Interviewer: How does a small helical protein hold on to an exposed sheet where greasy and polar side chains lie side by side? Our target is a pYEATS domain-containing protein from Flavobacteriaceae.

Target sequence: MKATRFKINKGFENYNISQSYEYIGDDYWDWAVWIEAKKEDLEKIEFVTYNLHHTFINPVRVIKDRESKFKLETSGWGTFTIYAILTFTNNTIIQLEHELELEYPKKTLKSTKKK

Starting minibinder: SEEELEARLKYLERLLARLIERYGDEKDEEYLEFLELIKEVAEENADDPELAVILISGLVKSYMVRKEKGGDEAGQQGEDADPPPRRPRPQ

Structure prediction before any mutation:
């Protein structure tokens, strides 16, 4: 009997989702999310499954590249909550969530160029 | 919204059909234990059906990727070497 437990733990101290973005015009951004953790903790993850907004093509994305910290890069409009399922080499599962934040380059950005 | 939930449910239905077709085995204890996990997630999130469907979809996908040793469901990238596809706008 291989009684491997599948248990979801929400909010785990050693793992966070981080993001970056770049506004590319016309209400679109290039953006990315990844797993922020110590190297030894990243090594415990086999792959990450990201759940995106249902309007994305193939909104359930699996990332196996540990060297990028399981980075998902894509483009889009609007913000939503991203859910990540971390599948560990011992078959345990951790669920994280992250509220995607995308900001317009509105006005104060114009005043930083002097040279 | 009701449209978002319906879209997510249709996606989950496709994932479940694939799960059952490829890995359904009433004598496989791991598969049965996984089904119990899915039921528990649905019950824990009964007051938020969209979240429940999101979590279950991710769990089913993760289970199938793990079972496909060496292969992965993400291999359906097509022309992913080009710029990543943008999120389509609503009609």
């Amino acid at each position: 009997m291989k009684a491997t437990r599948f248990k979801i733990n929400k909010g785990f101290e050693n793992y966070n989702i981080s993001q970056s973005y770049e506004y590319i015009g016309d209400d679109y951004w290039d953006w990315a999310v990844w797993i922020e953790a110590k190297k030894e903790d990243l090594e415990k993850i086999e792959f990450v499954t990201y759940n995106l907004h249902h309007t994305f093509i193939n909104p359930v994305r699996v990332i196996k590249d540990r060297e990028s910290k399981f980075k998902l890069e894509t483009s889009g409009w609007g913000t939503f909550t991203i859910y990540a399922i971390l599948t560990f080499t011992n078959n345990t599962i951790i669920q994280l969530e992250h509220e995607l934040e995308l900001e317009y380059p509105k006005k104060t950005l114009k005043s930083t160029k002097k040279k | 919204s009701e449209e978002e939930l319906e879209a997510r449910l249709k996606y989950l239905e496709r994932l479940l059909a694939r799960l059952i077709e490829r890995y359904g085995d009433e004598k496989d204890e791991e598969y049965l234990e996984f089904l119990e996990l899915i039921k528990e997630v649905a019950e824990e999130n009964a007051d938020d059906p969209e979240l429940a469907v999101i979590l279950i979809s991710g769990l089913v996908k993760s289970y199938m990727v793990r079972k496909e040793k060496g292969g992965d469901e993400a291999g359906q990238q097509g022309e992913d070497a080009d710029p990543p596809p943008r999120r389509p706008r609503p009609q």

Designer: It has to cover the greasy groups without stranding polar ones away from water. Every structure and outcome here is computed, and none has been confirmed by experiment.

Interviewer: Each candidate alters the best design so far. Binder Ser62, in helix 3, touches target Phe47 and hydrogen-bonds to Thr49. Does aspartate in its place damage the interface?

Designer: Yes, predicted binding suffers badly, and no reliable pose emerges. A charge probably cannot be buried where the small, neutral hydroxyl fits.

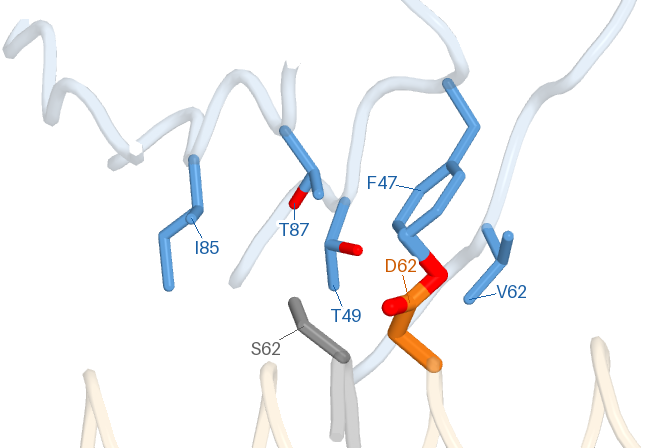
Aspartate in place of Ser62, with the old side chain gray, the new one orange, and target residues including Phe47 and Thr49 blue. Here and below, any dashes link polar atoms that lie close in one sampled model; the description keeps to bonds found in a majority of the models.

Interviewer: Tyr11, in helix 1, rests on target Val60. Would phenylalanine there outcompete the starting design?

Designer: Plausibly not; they are predicted to be evenly matched, so tyrosine stays. The new ring touches target Pro59 and Val60, and the hydroxyl seems dispensable.

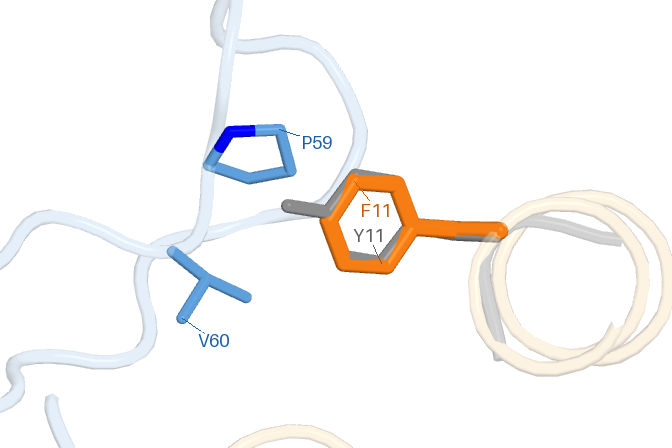
Phenylalanine in place of Tyr11, with target Pro59 and Val60.

Interviewer: Leu37, in helix 2, meets target Phe6. Does phenylalanine in its place weaken or strengthen the grip?

Designer: It strengthens the predicted grip and is carried forward. The ring reaches target Phe6, Lys7 and Ile8, probably covering more nonpolar surface, while binder Glu33 gains a salt bridge to target Arg5.

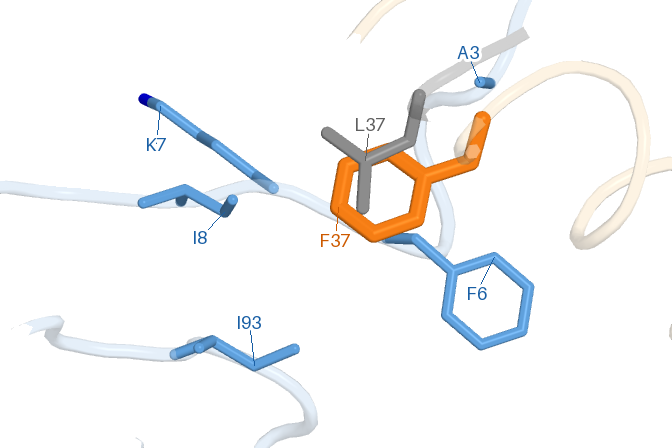
Phenylalanine in place of Leu37, with target Phe6, Lys7 and Ile8.

Interviewer: Asn45, in helix 2, has no lasting target contact. How does tyrosine there affect the favourability of binding?

Designer: It is essentially unaffected in the prediction, so asparagine stays. Tyrosine hydrogen-bonds to target Lys10, but water may serve that lysine equally well.

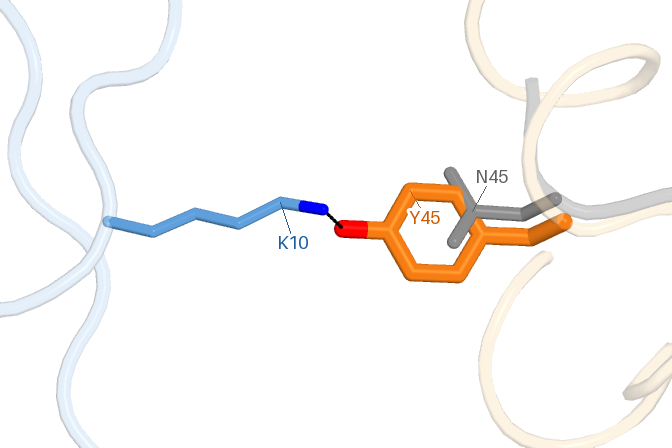
Tyrosine in place of Asn45, with target Lys10.

Interviewer: Leu59, in helix 3, lies against target Ile8, Ile85 and Ile93. Is the glycine variant predicted to bind better?

Designer: No, far worse, with no trustworthy pose. Glycine presumably leaves a hole among the isoleucines and loosens the helix.

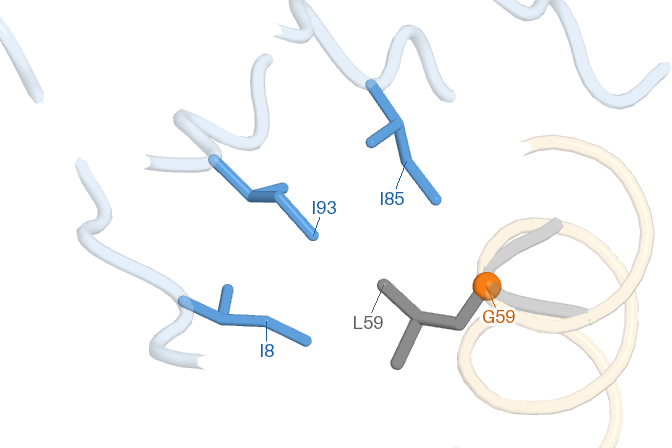
Glycine in place of Leu59, with target Ile8, Ile85 and Ile93.

Interviewer: A turn earlier, Leu55 touches target Gln95. Does alanine in its place harm the interface?

Designer: Yes, modelled binding suffers greatly. Alanine touches target Phe6 instead, and contacts around that ring rearrange, suggesting that leucine's bulk keeps this region seated.

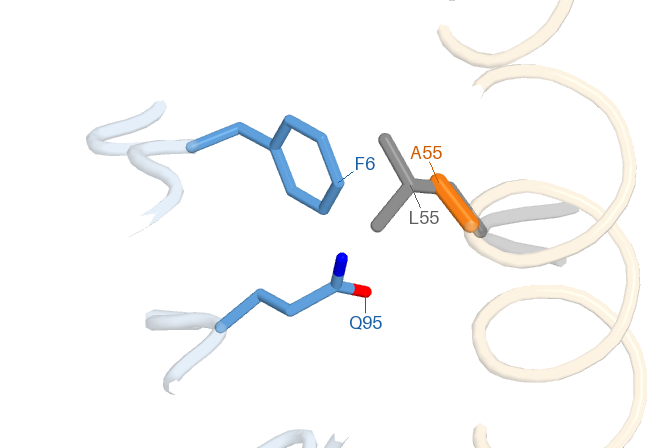
Alanine in place of Leu55, with target Phe6 and Gln95.

Interviewer: Tyr63, also in helix 3, leans on target Phe6. Would methionine there outcompete the best design so far?

Designer: Probably not; the prediction is a tie, and tyrosine stays. Methionine keeps the contact, so a ring seems unnecessary.

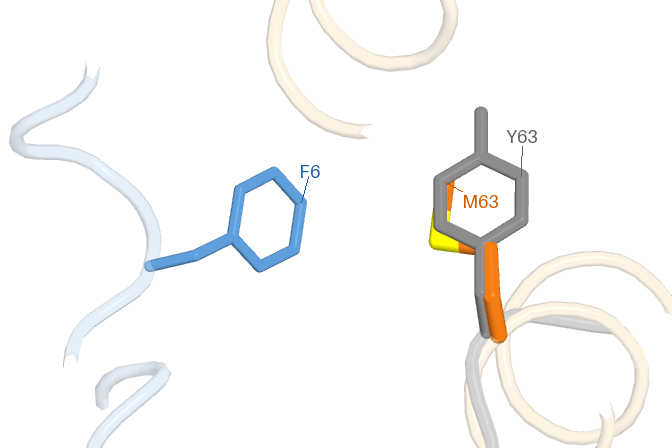
Methionine in place of Tyr63, with target Phe6.

Interviewer: Tyr11 now spans target Asn58, Pro59 and Val60. Does arginine in its place loosen or tighten the hold?

Designer: Neither, by prediction, so it is not kept. Arginine touches target Pro59 and hydrogen-bonds to the His54 backbone, perhaps offsetting the lost packing.

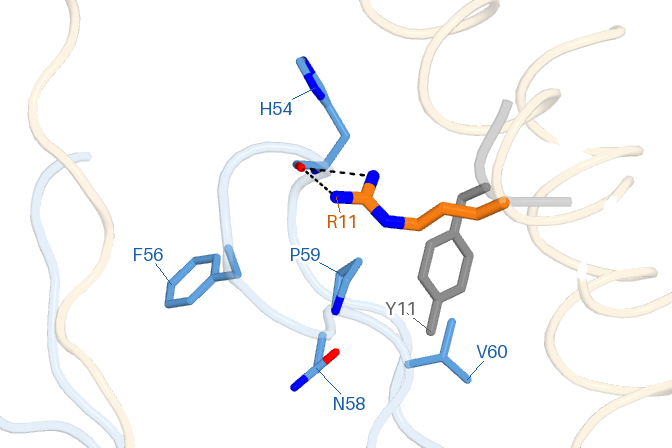
Arginine in place of Tyr11, with target His54, Asn58, Pro59 and Val60.

Interviewer: Glu30, in helix 2, touches target Phe6 and forms a salt bridge with Arg5. What does serine there do to the favourability of binding?

Designer: The computed favourability holds, and glutamate stays. Serine only grazes target Phe6, but binder Lys69 gains a salt bridge to target Glu46, which may compensate.

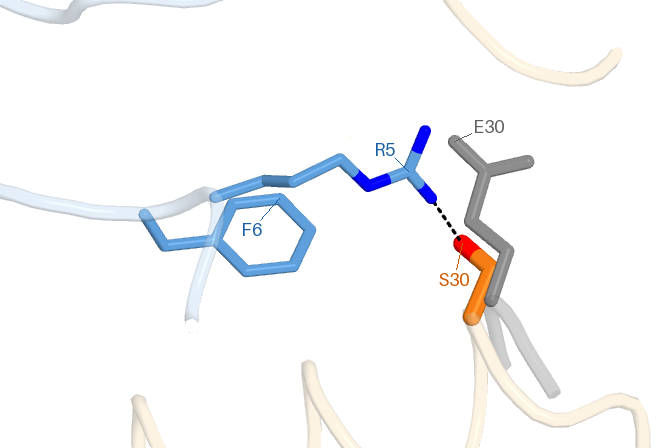
Serine in place of Glu30, with target Arg5 and Phe6.

Interviewer: Arg66, in helix 3, pairs with target Glu46, hydrogen-bonds to Asn91 and touches Phe47 and Thr87. Is methionine there predicted to make the better binder?

Designer: No, it is predicted worse and is dropped. Methionine lies against target Phe6 and Phe47, which apparently does not repay the lost polar bonds in this design.

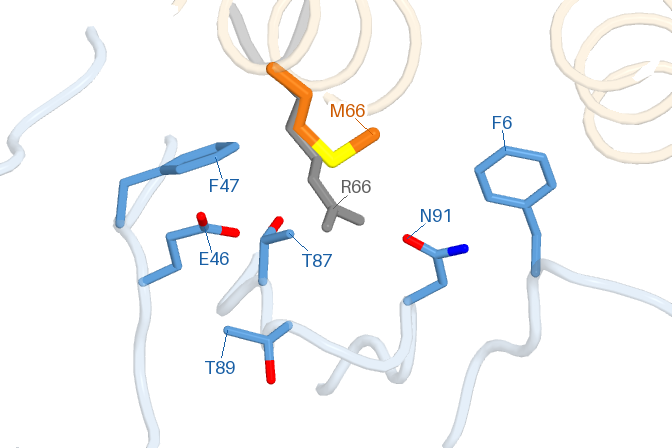
Methionine in place of Arg66, with target Phe6, Glu46, Phe47 and Asn91.

Interviewer: Ile54, in helix 3, sits against target Asn51 and Tyr83. Does tyrosine in its place damage the interface?

Designer: Yes, predicted binding falls sharply. Tyrosine keeps both neighbours and adds a backbone hydrogen bond to target Asn51, so the contacts alone don't explain it. The ring may fit poorly.

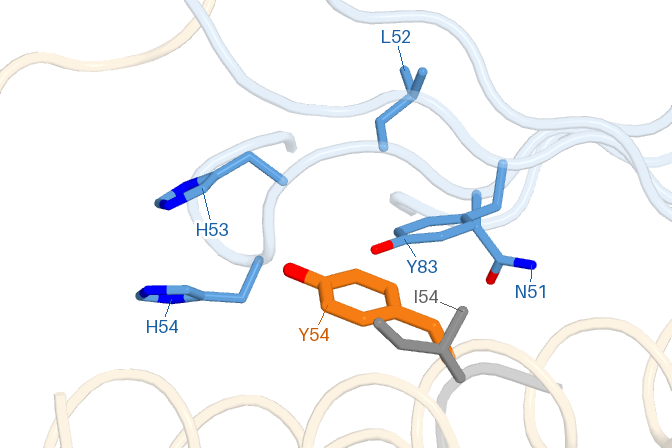
Tyrosine in place of Ile54, with target Asn51, His54 and Tyr83.

Interviewer: Would glycine in place of that same Ile54 outcompete the best design so far?

Designer: No, it is expected to lose heavily. It makes the same backbone bond but loses the packing on target Asn51 and Tyr83. Together, these candidates suggest a space suited to a medium-sized side chain.

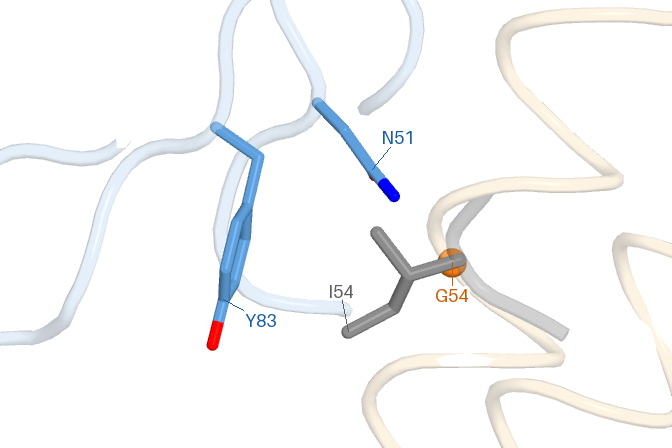
Glycine in place of Ile54, with target Asn51 and Tyr83.

Interviewer: Glu4, in helix 1, touches target His54. Does alanine in its place weaken or strengthen the grip?

Designer: It strengthens the modelled grip and joins the best design so far. Alanine keeps that contact, and binder Lys69 pairs with target Glu46. The cause is unclear, though alanine favors helices and avoids shielding a charge from water.

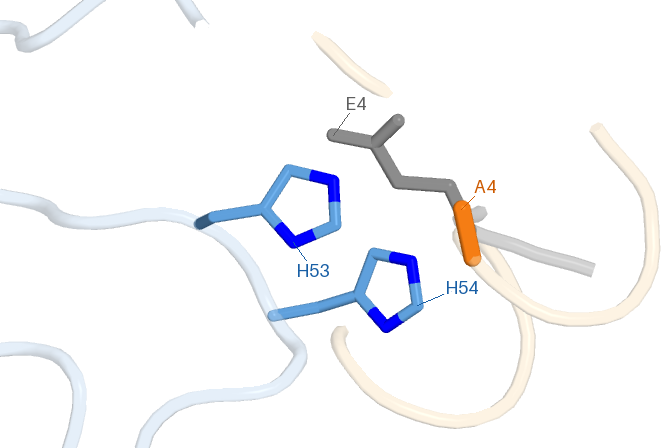
Alanine in place of Glu4, with target His53 and His54.

Interviewer: Gly58, in helix 3, only brushes target Thr49, Asn51, Val60 and Ile85. How does methionine there affect the favourability of binding?

Designer: It goes up in the prediction, and methionine is kept. It nestles against target Thr49, Asn51, Tyr83, Ala84 and Ile85, probably filling a gap, although binder Leu59 loses touch with target Ile93.

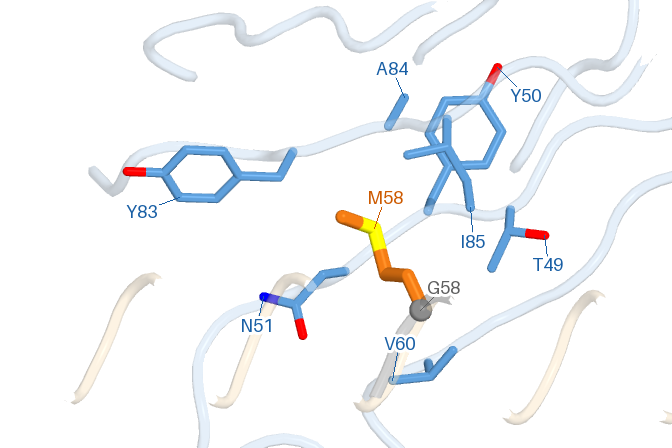
Methionine in place of Gly58, with target Thr49, Asn51, Tyr83 and Ile85.

Interviewer: Arg66 now bonds to target Glu46, Asn91 and the Thr89 backbone. In this background, is the methionine variant predicted to bind better?

Designer: No, it is predicted comparable, so arginine stays. Methionine touches target Phe47 and Thr87. The earlier penalty is gone, perhaps because the interface is firmer elsewhere or binder Lys69 now partners target Glu46.

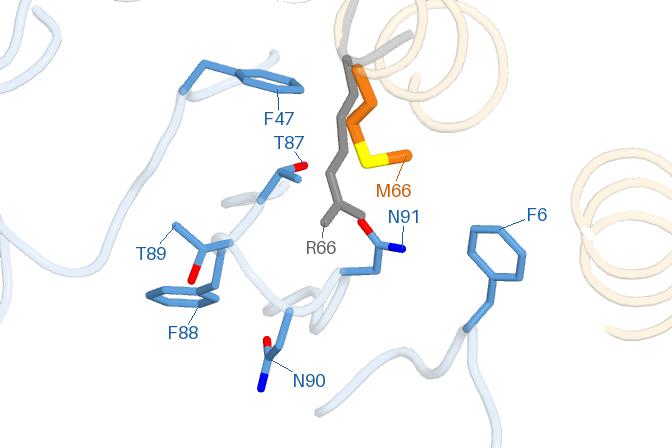
Methionine in place of Arg66, with target Phe47, Thr87, Thr89 and Asn91.

Interviewer: Lys61, in helix 3, lies across target Val60 and Val62. Does arginine in its place hurt the interface?

Designer: No, predicted binding holds, and lysine remains. Arginine covers the same valines, probably because both offer a long hydrocarbon stem.

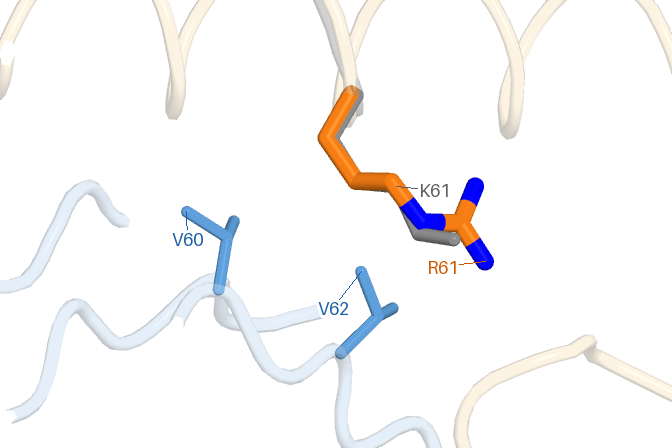
Arginine in place of Lys61, with target Val60 and Val62.

Interviewer: Would leucine in place of Arg66, with its bonds to target Glu46, Thr89 and Asn91, outcompete the best design so far?

Designer: Plausibly not; they are modelled as level, so arginine remains. Like methionine, leucine meets target Phe47 and Thr87, and that packing seems sufficient in this background.

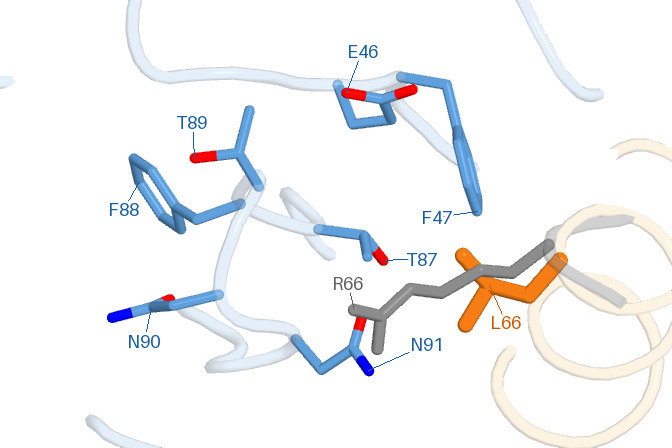
Leucine in place of Arg66, with target Glu46, Phe47 and Thr87.

Interviewer: Pro85, in the binder's tail, touches target Ile57, and its backbone hydrogen-bonds to target Arg61 and Thr74. Does tyrosine there weaken or strengthen the grip?

Designer: Neither; the predicted grip is essentially unchanged, and proline stays. Tyrosine only skims target Ile57, but binder Arg87 gains a backbone bond to target Trp77, so the tail may simply readjust.

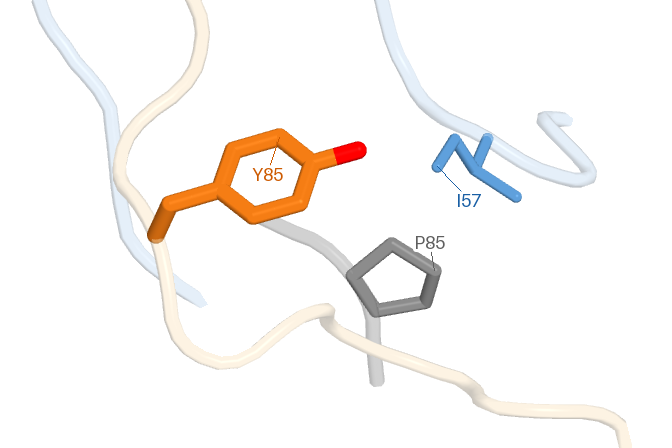
Tyrosine in place of Pro85, with target Ile57 and the old binder laid onto the new pose.

Interviewer: Which design comes out best overall?

Designer: The one with phenylalanine in place of Leu37, alanine in place of Glu4 and methionine in place of Gly58. It is predicted to bind far better than the start, with a confidently modelled interface.

Final sequence: SEEALEARLKYLERLLARLIERYGDEKDEEYLEFLEFIKEVAEENADDPELAVILISMLVKSYMVRKEKGGDEAGQQGEDADPPPRRPRPQ

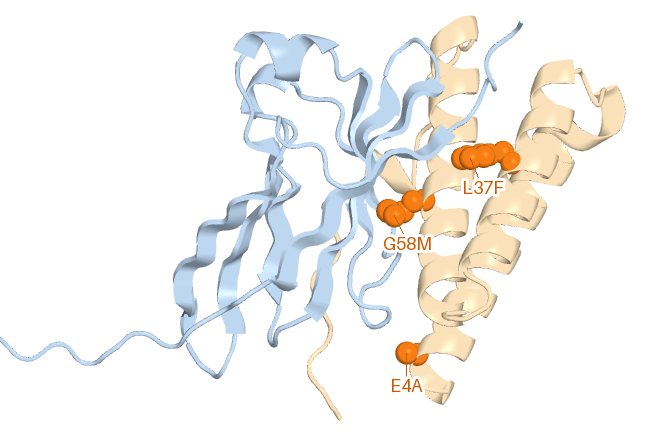
The final complex, with the target pale blue, the binder pale orange and side chains that differ from the start as orange spheres.

Interviewer: What does this target want from a binder?

Designer: The predictions favor a closely fitted helix 3 on the sheet: medium-sized Ile54 against target Asn51 and Tyr83, Leu55 by Gln95, Met58 reaching Tyr83 and Ile85, Leu59 against Ile8 and Ile85, and small, neutral Ser62 bonded to Thr49. They also favor the binder's Phe37 ring over target Phe6 and Ile8, and alanine at position 4 beside target His54.

Binder positions 11, 30, 45, 61, 63 and 85 tolerate the replacements tried, while arginine's value at 66 depends on the background. The tail's Arg87 lies among target His53, Phe56 and Trp77, but its importance is untested. Above all, the predictions argue against aspartate at 62, a bulky ring at 54, and stripping back the side chains at 54, 55 or 59.